Substitutions in a nanobody designed against UspA

The nanobody covers a surface of universal stress protein UspA, from Thermoplasmata, made up of a short stretch of strand and the helices and loops around it. This surface offers both hydrophobic side chains and a cluster of charged ones.

Target sequence: MIQNIMVAVDGSDNNKVAVDYAIDLAKRYGAKLTAVTVFDAAKNEGMNYQKELVQETNDKNLAYAVAKASEMGYPLSTVQSFGNPAHCLLEISKDYDLIVCGNLGRSGFARLMLGSVSEKLVRFAHCPVYVARVKTD

Starting nanobody: EVQLVESGGGLVQTGGSLRLSCTASGSLSSLNELGWYRQVPGTQYELVAGIFSRGGTFYEDSVKGRFTISRDNAKNTLYLQMNSLKPEDTGMYYCAGFDAEEVTVSWGQGTQVTVSS

A model of the two together, with the target as the first chain:
Amino acid sequence: MIQNIMVAVDGSDNNKVAVDYAIDLAKRYGAKLTAVTVFDAAKNEGMNYQKELVQETNDKNLAYAVAKASEMGYPLSTVQSFGNPAHCLLEISKDYDLIVCGNLGRSGFARLMLGSVSEKLVRFAHCPVYVARVKTD
Amino acid sequence: EVQLVESGGGLVQTGGSLRLSCTASGSLSSLNELGWYRQVPGTQYELVAGIFSRGGTFYEDSVKGRFTISRDNAKNTLYLQMNSLKPEDTGMYYCAGFDAEEVTVSWGQGTQVTVSS
Repeated sequence: MIQNIMVAVDGSDNNKVAVDYAIDLAKRYGAKLTAVTVFDAAKNEGMNYQKELVQETNDKNLAYAVAKASEMGYPLSTVQSFGNPAHCLLEISKDYDLIVCGNLGRSGFARLMLGSVSEKLVRFAHCPVYVARVKTD
Repeated sequence: EVQLVESGGGLVQTGGSLRLSCTASGSLSSLNELGWYRQVPGTQYELVAGIFSRGGTFYEDSVKGRFTISRDNAKNTLYLQMNSLKPEDTGMYYCAGFDAEEVTVSWGQGTQVTVSS
């Protein structure tokens, strides 16, 4: 049933927790694991950004997942997209059996709420959504 | 590098319609994601509508039911049909495309849309 897992990454600390859980889940299911990042032009100065910024930002967002998967010896694929994060992740997720995401994203300012991307994924994804969060005391 | 050129902007009254076009210098089908962004000067860009290479579409909540994104690969053109226009739709509209292989974004110069009361 679960054979193809994606993890949404934006380089935040909450995302690192999501990556850790995604690798563990992929190992348990024997599933393919793909890290997905979305470049949001509205958040990155839009029209005036430099091409190097897109590559550098995506590399930064993916760095933890790539390093952690390599450290654990688990194969990881990567996917890069451009646009609205929630909508891109929902569209990409059509090829996956499970989405792993953090409870807050790069803009994670609402401690009392699920982040806007995670909320849309939970509401509208066609497959199960695993929302990872840091354990609290 | 694909160059994008927008056209079709202009002045229109509330309730009117406009059709924006975005013509590509290279193959439009080589771009994995395409979209229309808009900006009122001094504000952030807003992704208004997008279309994925596999045909899926996205619309910002404020334009759903009024705007339609489409593409014609034979003409190398992306379209935005804008109906029931409101003053809040006023802004500079930009076409953008993303090449996932090269990890590059192409932007047009923009076309102005002005919706009068």

All structures and outcomes here are computer predictions of binding, not measurements. Numbering runs sequentially along each chain and follows no antibody scheme. At the start, the binder's third complementarity-determining region (CDR3) and part of its framework gather around target F82 and M47, CDR1 reaches target S81, and CDR2 faces the helix bearing target H87, E91 and D95. Each substitution is made in the best design so far.

(1) F to R at position 58, in CDR2, is predicted to impair binding severely. F58 rests against target H87, whereas the arginine variant cannot be placed reliably on the target. A long, positively charged side chain may suit this site poorly. F58 stays.

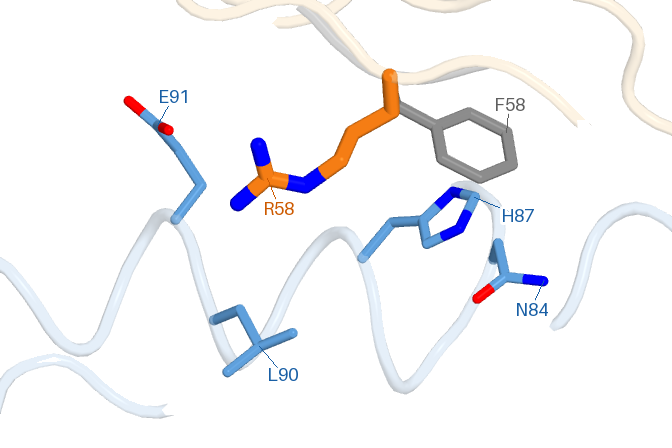
F to R at position 58, with the old side chain in gray, the new one in orange, and target N84, H87, L90 and E91 in blue. Here and below, any dashes link polar atoms that lie close in one sampled model; the text goes by what most predictions agree on, which may be fewer bonds.

(2) F to S at position 58 is predicted to be tolerated. Serine still touches target H87 and adds a hydrogen bond to it, while binder W107 loses contact with target G46. The ring therefore seems dispensable, but with no clear gain the substitution is not kept.

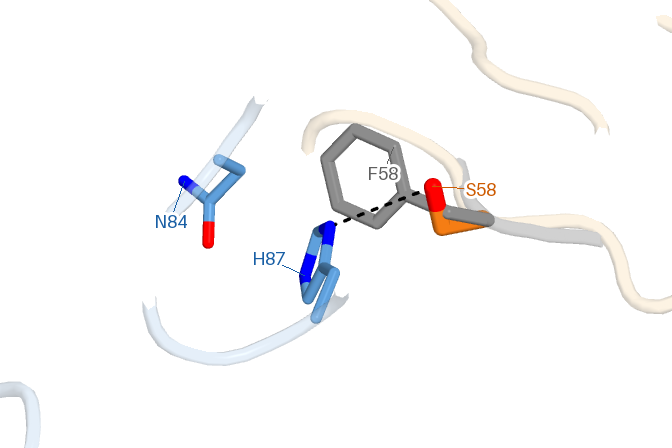
F to S at position 58, beside target N84 and H87.

(3) A to S at position 96, at the base of CDR3, leaves predicted binding about the same. Alanine only grazes target F82, and serine has no consistent partner. Binder W107 trades contact with target G46 for F82. The starting design is retained.

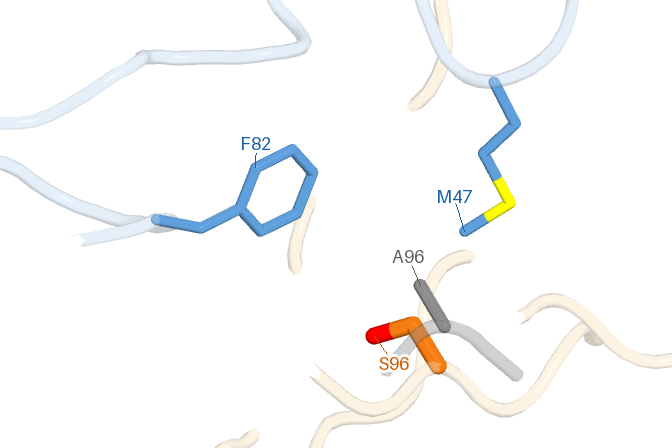
A to S at position 96, with target M47 and F82.

(4) With F to I at position 98, in CDR3, the design is predicted to bind much more weakly. F98 lies across target strand residues Q80, S81 and F82, and no dependable binding arrangement emerges with isoleucine. A branched side chain probably cannot reproduce the broad, flat face of the ring, so F98 remains.

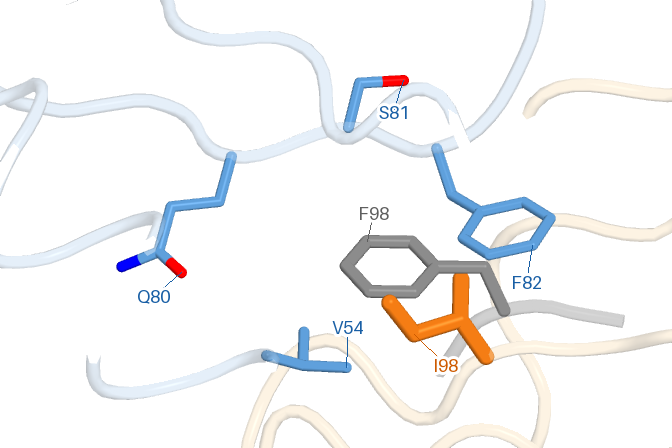
F to I at position 98, with target V54, Q80, S81 and F82.

(5) E to D at position 33, in CDR1, is predicted to be damaging. Aspartate, one methylene shorter, keeps the hydrogen bond to target S81 but no longer packs against it. Elsewhere, binder F52 and R54 lose contacts with target E91, and binder W107 with target G46. New contacts from binder R54 to target I92 and binder V105 to target V54 apparently do not compensate. E33 stays.

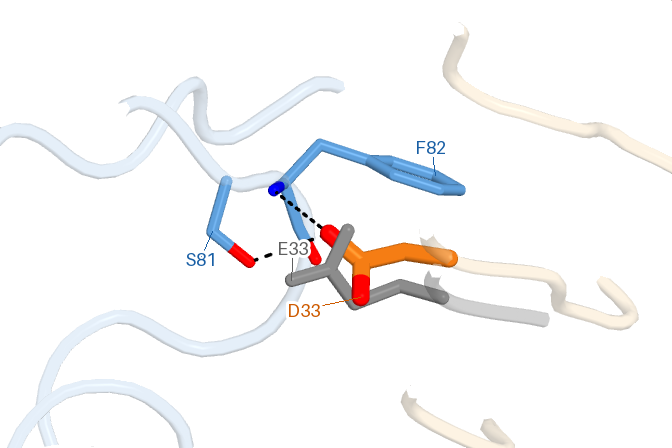
E to D at position 33, beside target S81 and F82.

(6) For F to M at position 98, the predicted effect is strongly negative. The ring's contacts with target Q80, S81 and F82 give way to an uncertain placement of the binder. Methionine is large, flexible and nonpolar, which suggests that hydrophobic bulk alone is insufficient. The substitution is discarded.

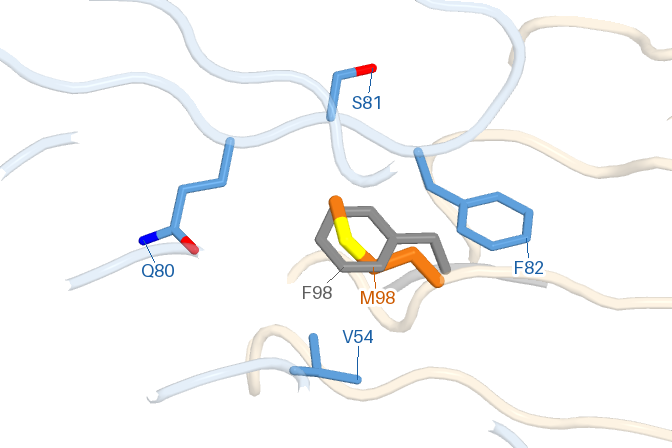
F to M at position 98, with target V54, Q80, S81 and F82.

(7) V to Q at position 105, in CDR3, is predicted to impair binding greatly. Valine nestles against the rings of target Y49 and F82, while the glutamine variant yields no trustworthy complex. A longer, polar side chain is plausibly costly to bury there. V105 is retained.

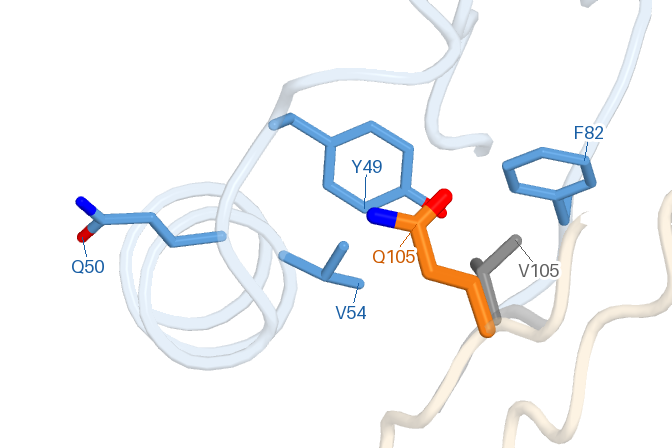
V to Q at position 105, overlaid on the earlier design's pose, with target Y49, Q50, V54 and F82.

(8) G to S at position 56, in CDR2, is predicted to improve binding. Glycine hardly reaches target E91, whereas serine forms hydrogen bonds with both E91 and K94. A hydroxyl can donate and accept hydrogen bonds, which likely suits this pair of opposite charges. This becomes the best design so far.

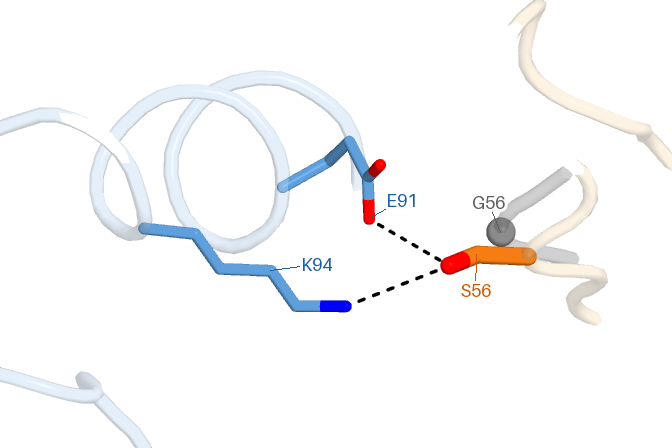
G to S at position 56, beside target E91 and K94.

(9) With R to Y at position 54, in CDR2, the design is predicted to bind more weakly. Arginine forms salt bridges with target E91 and D95 and a hydrogen bond to the E91 backbone. Tyrosine merely brushes E91, and binder S56 loses its bond to target K94. This acidic patch appears to favor a positive partner, and R54 is kept.

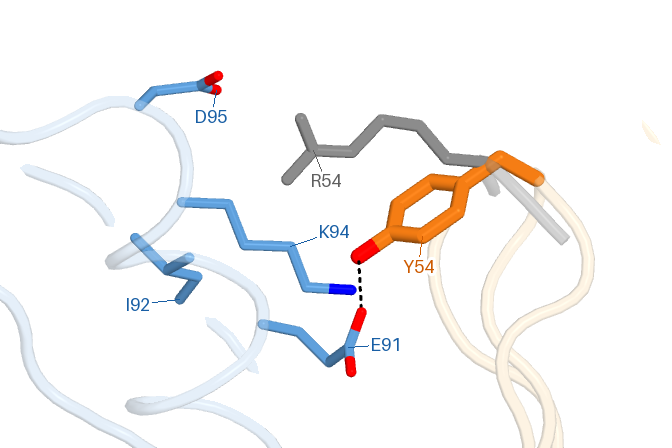
R to Y at position 54, with target E91, I92, K94 and D95.

(10) L to M at position 34, in CDR1, has a neutral predicted effect. Neither side chain makes lasting contact with the target, consistent with a conservative exchange outside the interface. L34 remains.

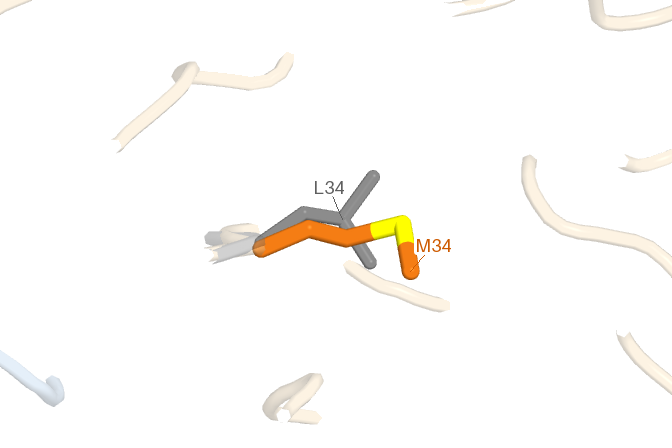
L to M at position 34, with no target residue near enough to show.

(11) F to N at position 98 is predicted to be highly damaging. Where phenylalanine covers the target strand, asparagine leaves the binder without a well-defined position. Its polarity is unlikely to be the whole cause, since isoleucine and methionine also fare badly. F98 stays.

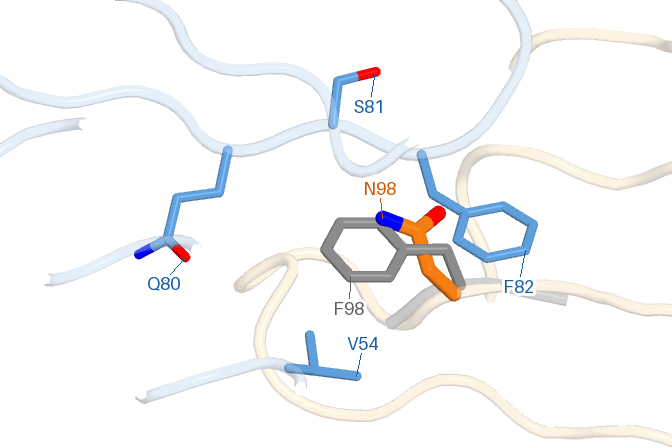
F to N at position 98, overlaid on the earlier design's pose, with target V54, Q80, S81 and F82.

(12) With F to Y at position 58, the design is predicted to bind more tightly. Tyrosine preserves the contact with target H87, and also packs against target N84 and hydrogen-bonds to its backbone. Because serine is merely tolerated here, the gain probably comes from holding a hydroxyl far enough out to reach that loop. Y58 joins S56 in the best design so far.

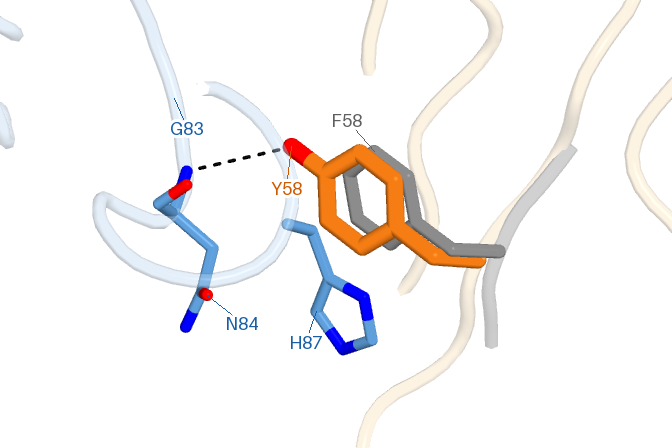
F to Y at position 58, with target G83, N84 and H87.

(13) For F to V at position 98, the predicted effect is sharply negative. No convincing complex is found, and valine is presumably too small to span target Q80, S81 and F82 as the ring does. This again points to a need for an aromatic face, and F98 is retained.

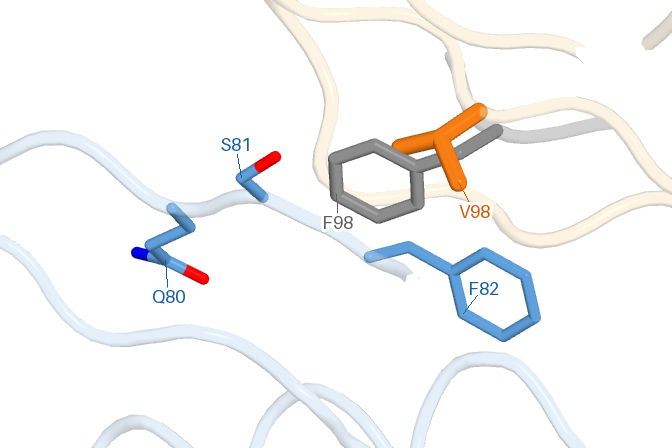
F to V at position 98, with target Q80, S81 and F82.

(14) S to R at position 30, in CDR1, is predicted to be tolerated. Neither residue engages the target consistently. Binder S56 loses its hydrogen bond to target K94, and the contacts do not explain why this carries no evident cost. The substitution is not adopted.

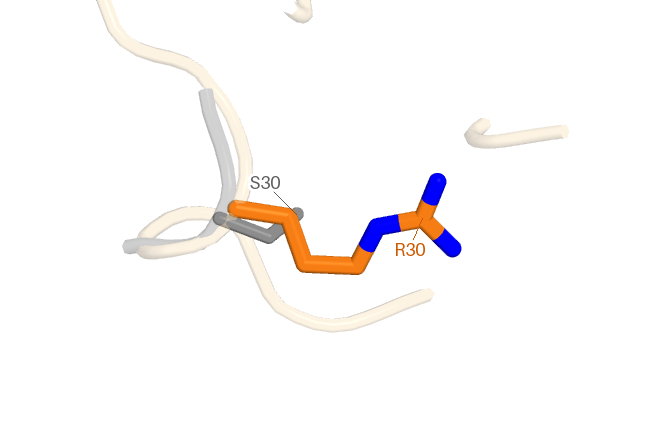
S to R at position 30, with no target residue close enough to draw.

(15) E to T at position 101, in CDR3, makes little difference to predicted binding. Glutamate and threonine both lack a stable target partner, so the negative charge seems unimportant to the interface. E101 remains.

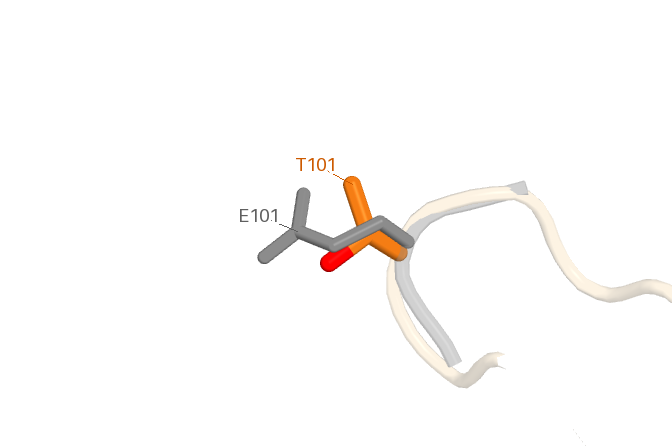
E to T at position 101, with no target residue within drawing range.

The best design overall carries G to S at position 56 and F to Y at position 58. It is predicted to bind far more tightly than the starting nanobody, although confidence in its modelled interface is only moderate.

Final nanobody: EVQLVESGGGLVQTGGSLRLSCTASGSLSSLNELGWYRQVPGTQYELVAGIFSRGSTYYEDSVKGRFTISRDNAKNTLYLQMNSLKPEDTGMYYCAGFDAEEVTVSWGQGTQVTVSS

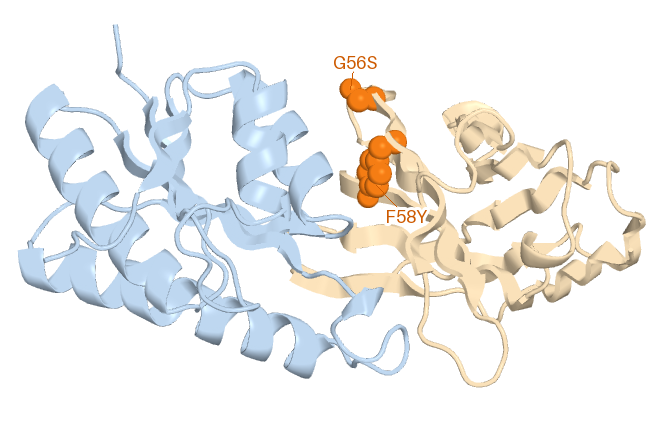
The whole final complex, with the target in pale blue, the binder in pale orange, and side chains that differ from the start as orange spheres.

Against this target, the predictions favor a binder that combines close packing around target F82 with polar contacts along the neighboring helix. The packing calls for the aromatic ring of binder F98 and a compact nonpolar residue such as V105. Binder Y37, Y45, Y94 and W107 add contacts around target A41, M47 and F82, though their importance is untested. At binder position 33, the longer reach of glutamate toward target S81 is preferred to aspartate.

In CDR2, the predictions favor a positive R54 facing target E91 and D95, a small hydroxyl-bearing S56 for target E91 and K94, and Y58 spanning target H87 and N84. They argue against aliphatic or small polar residues at binder position 98, glutamine at 105, arginine at 58 and tyrosine at 54. The substitutions tried at positions 30, 34, 96 and 101, which have little or no target contact, offer no predicted gain.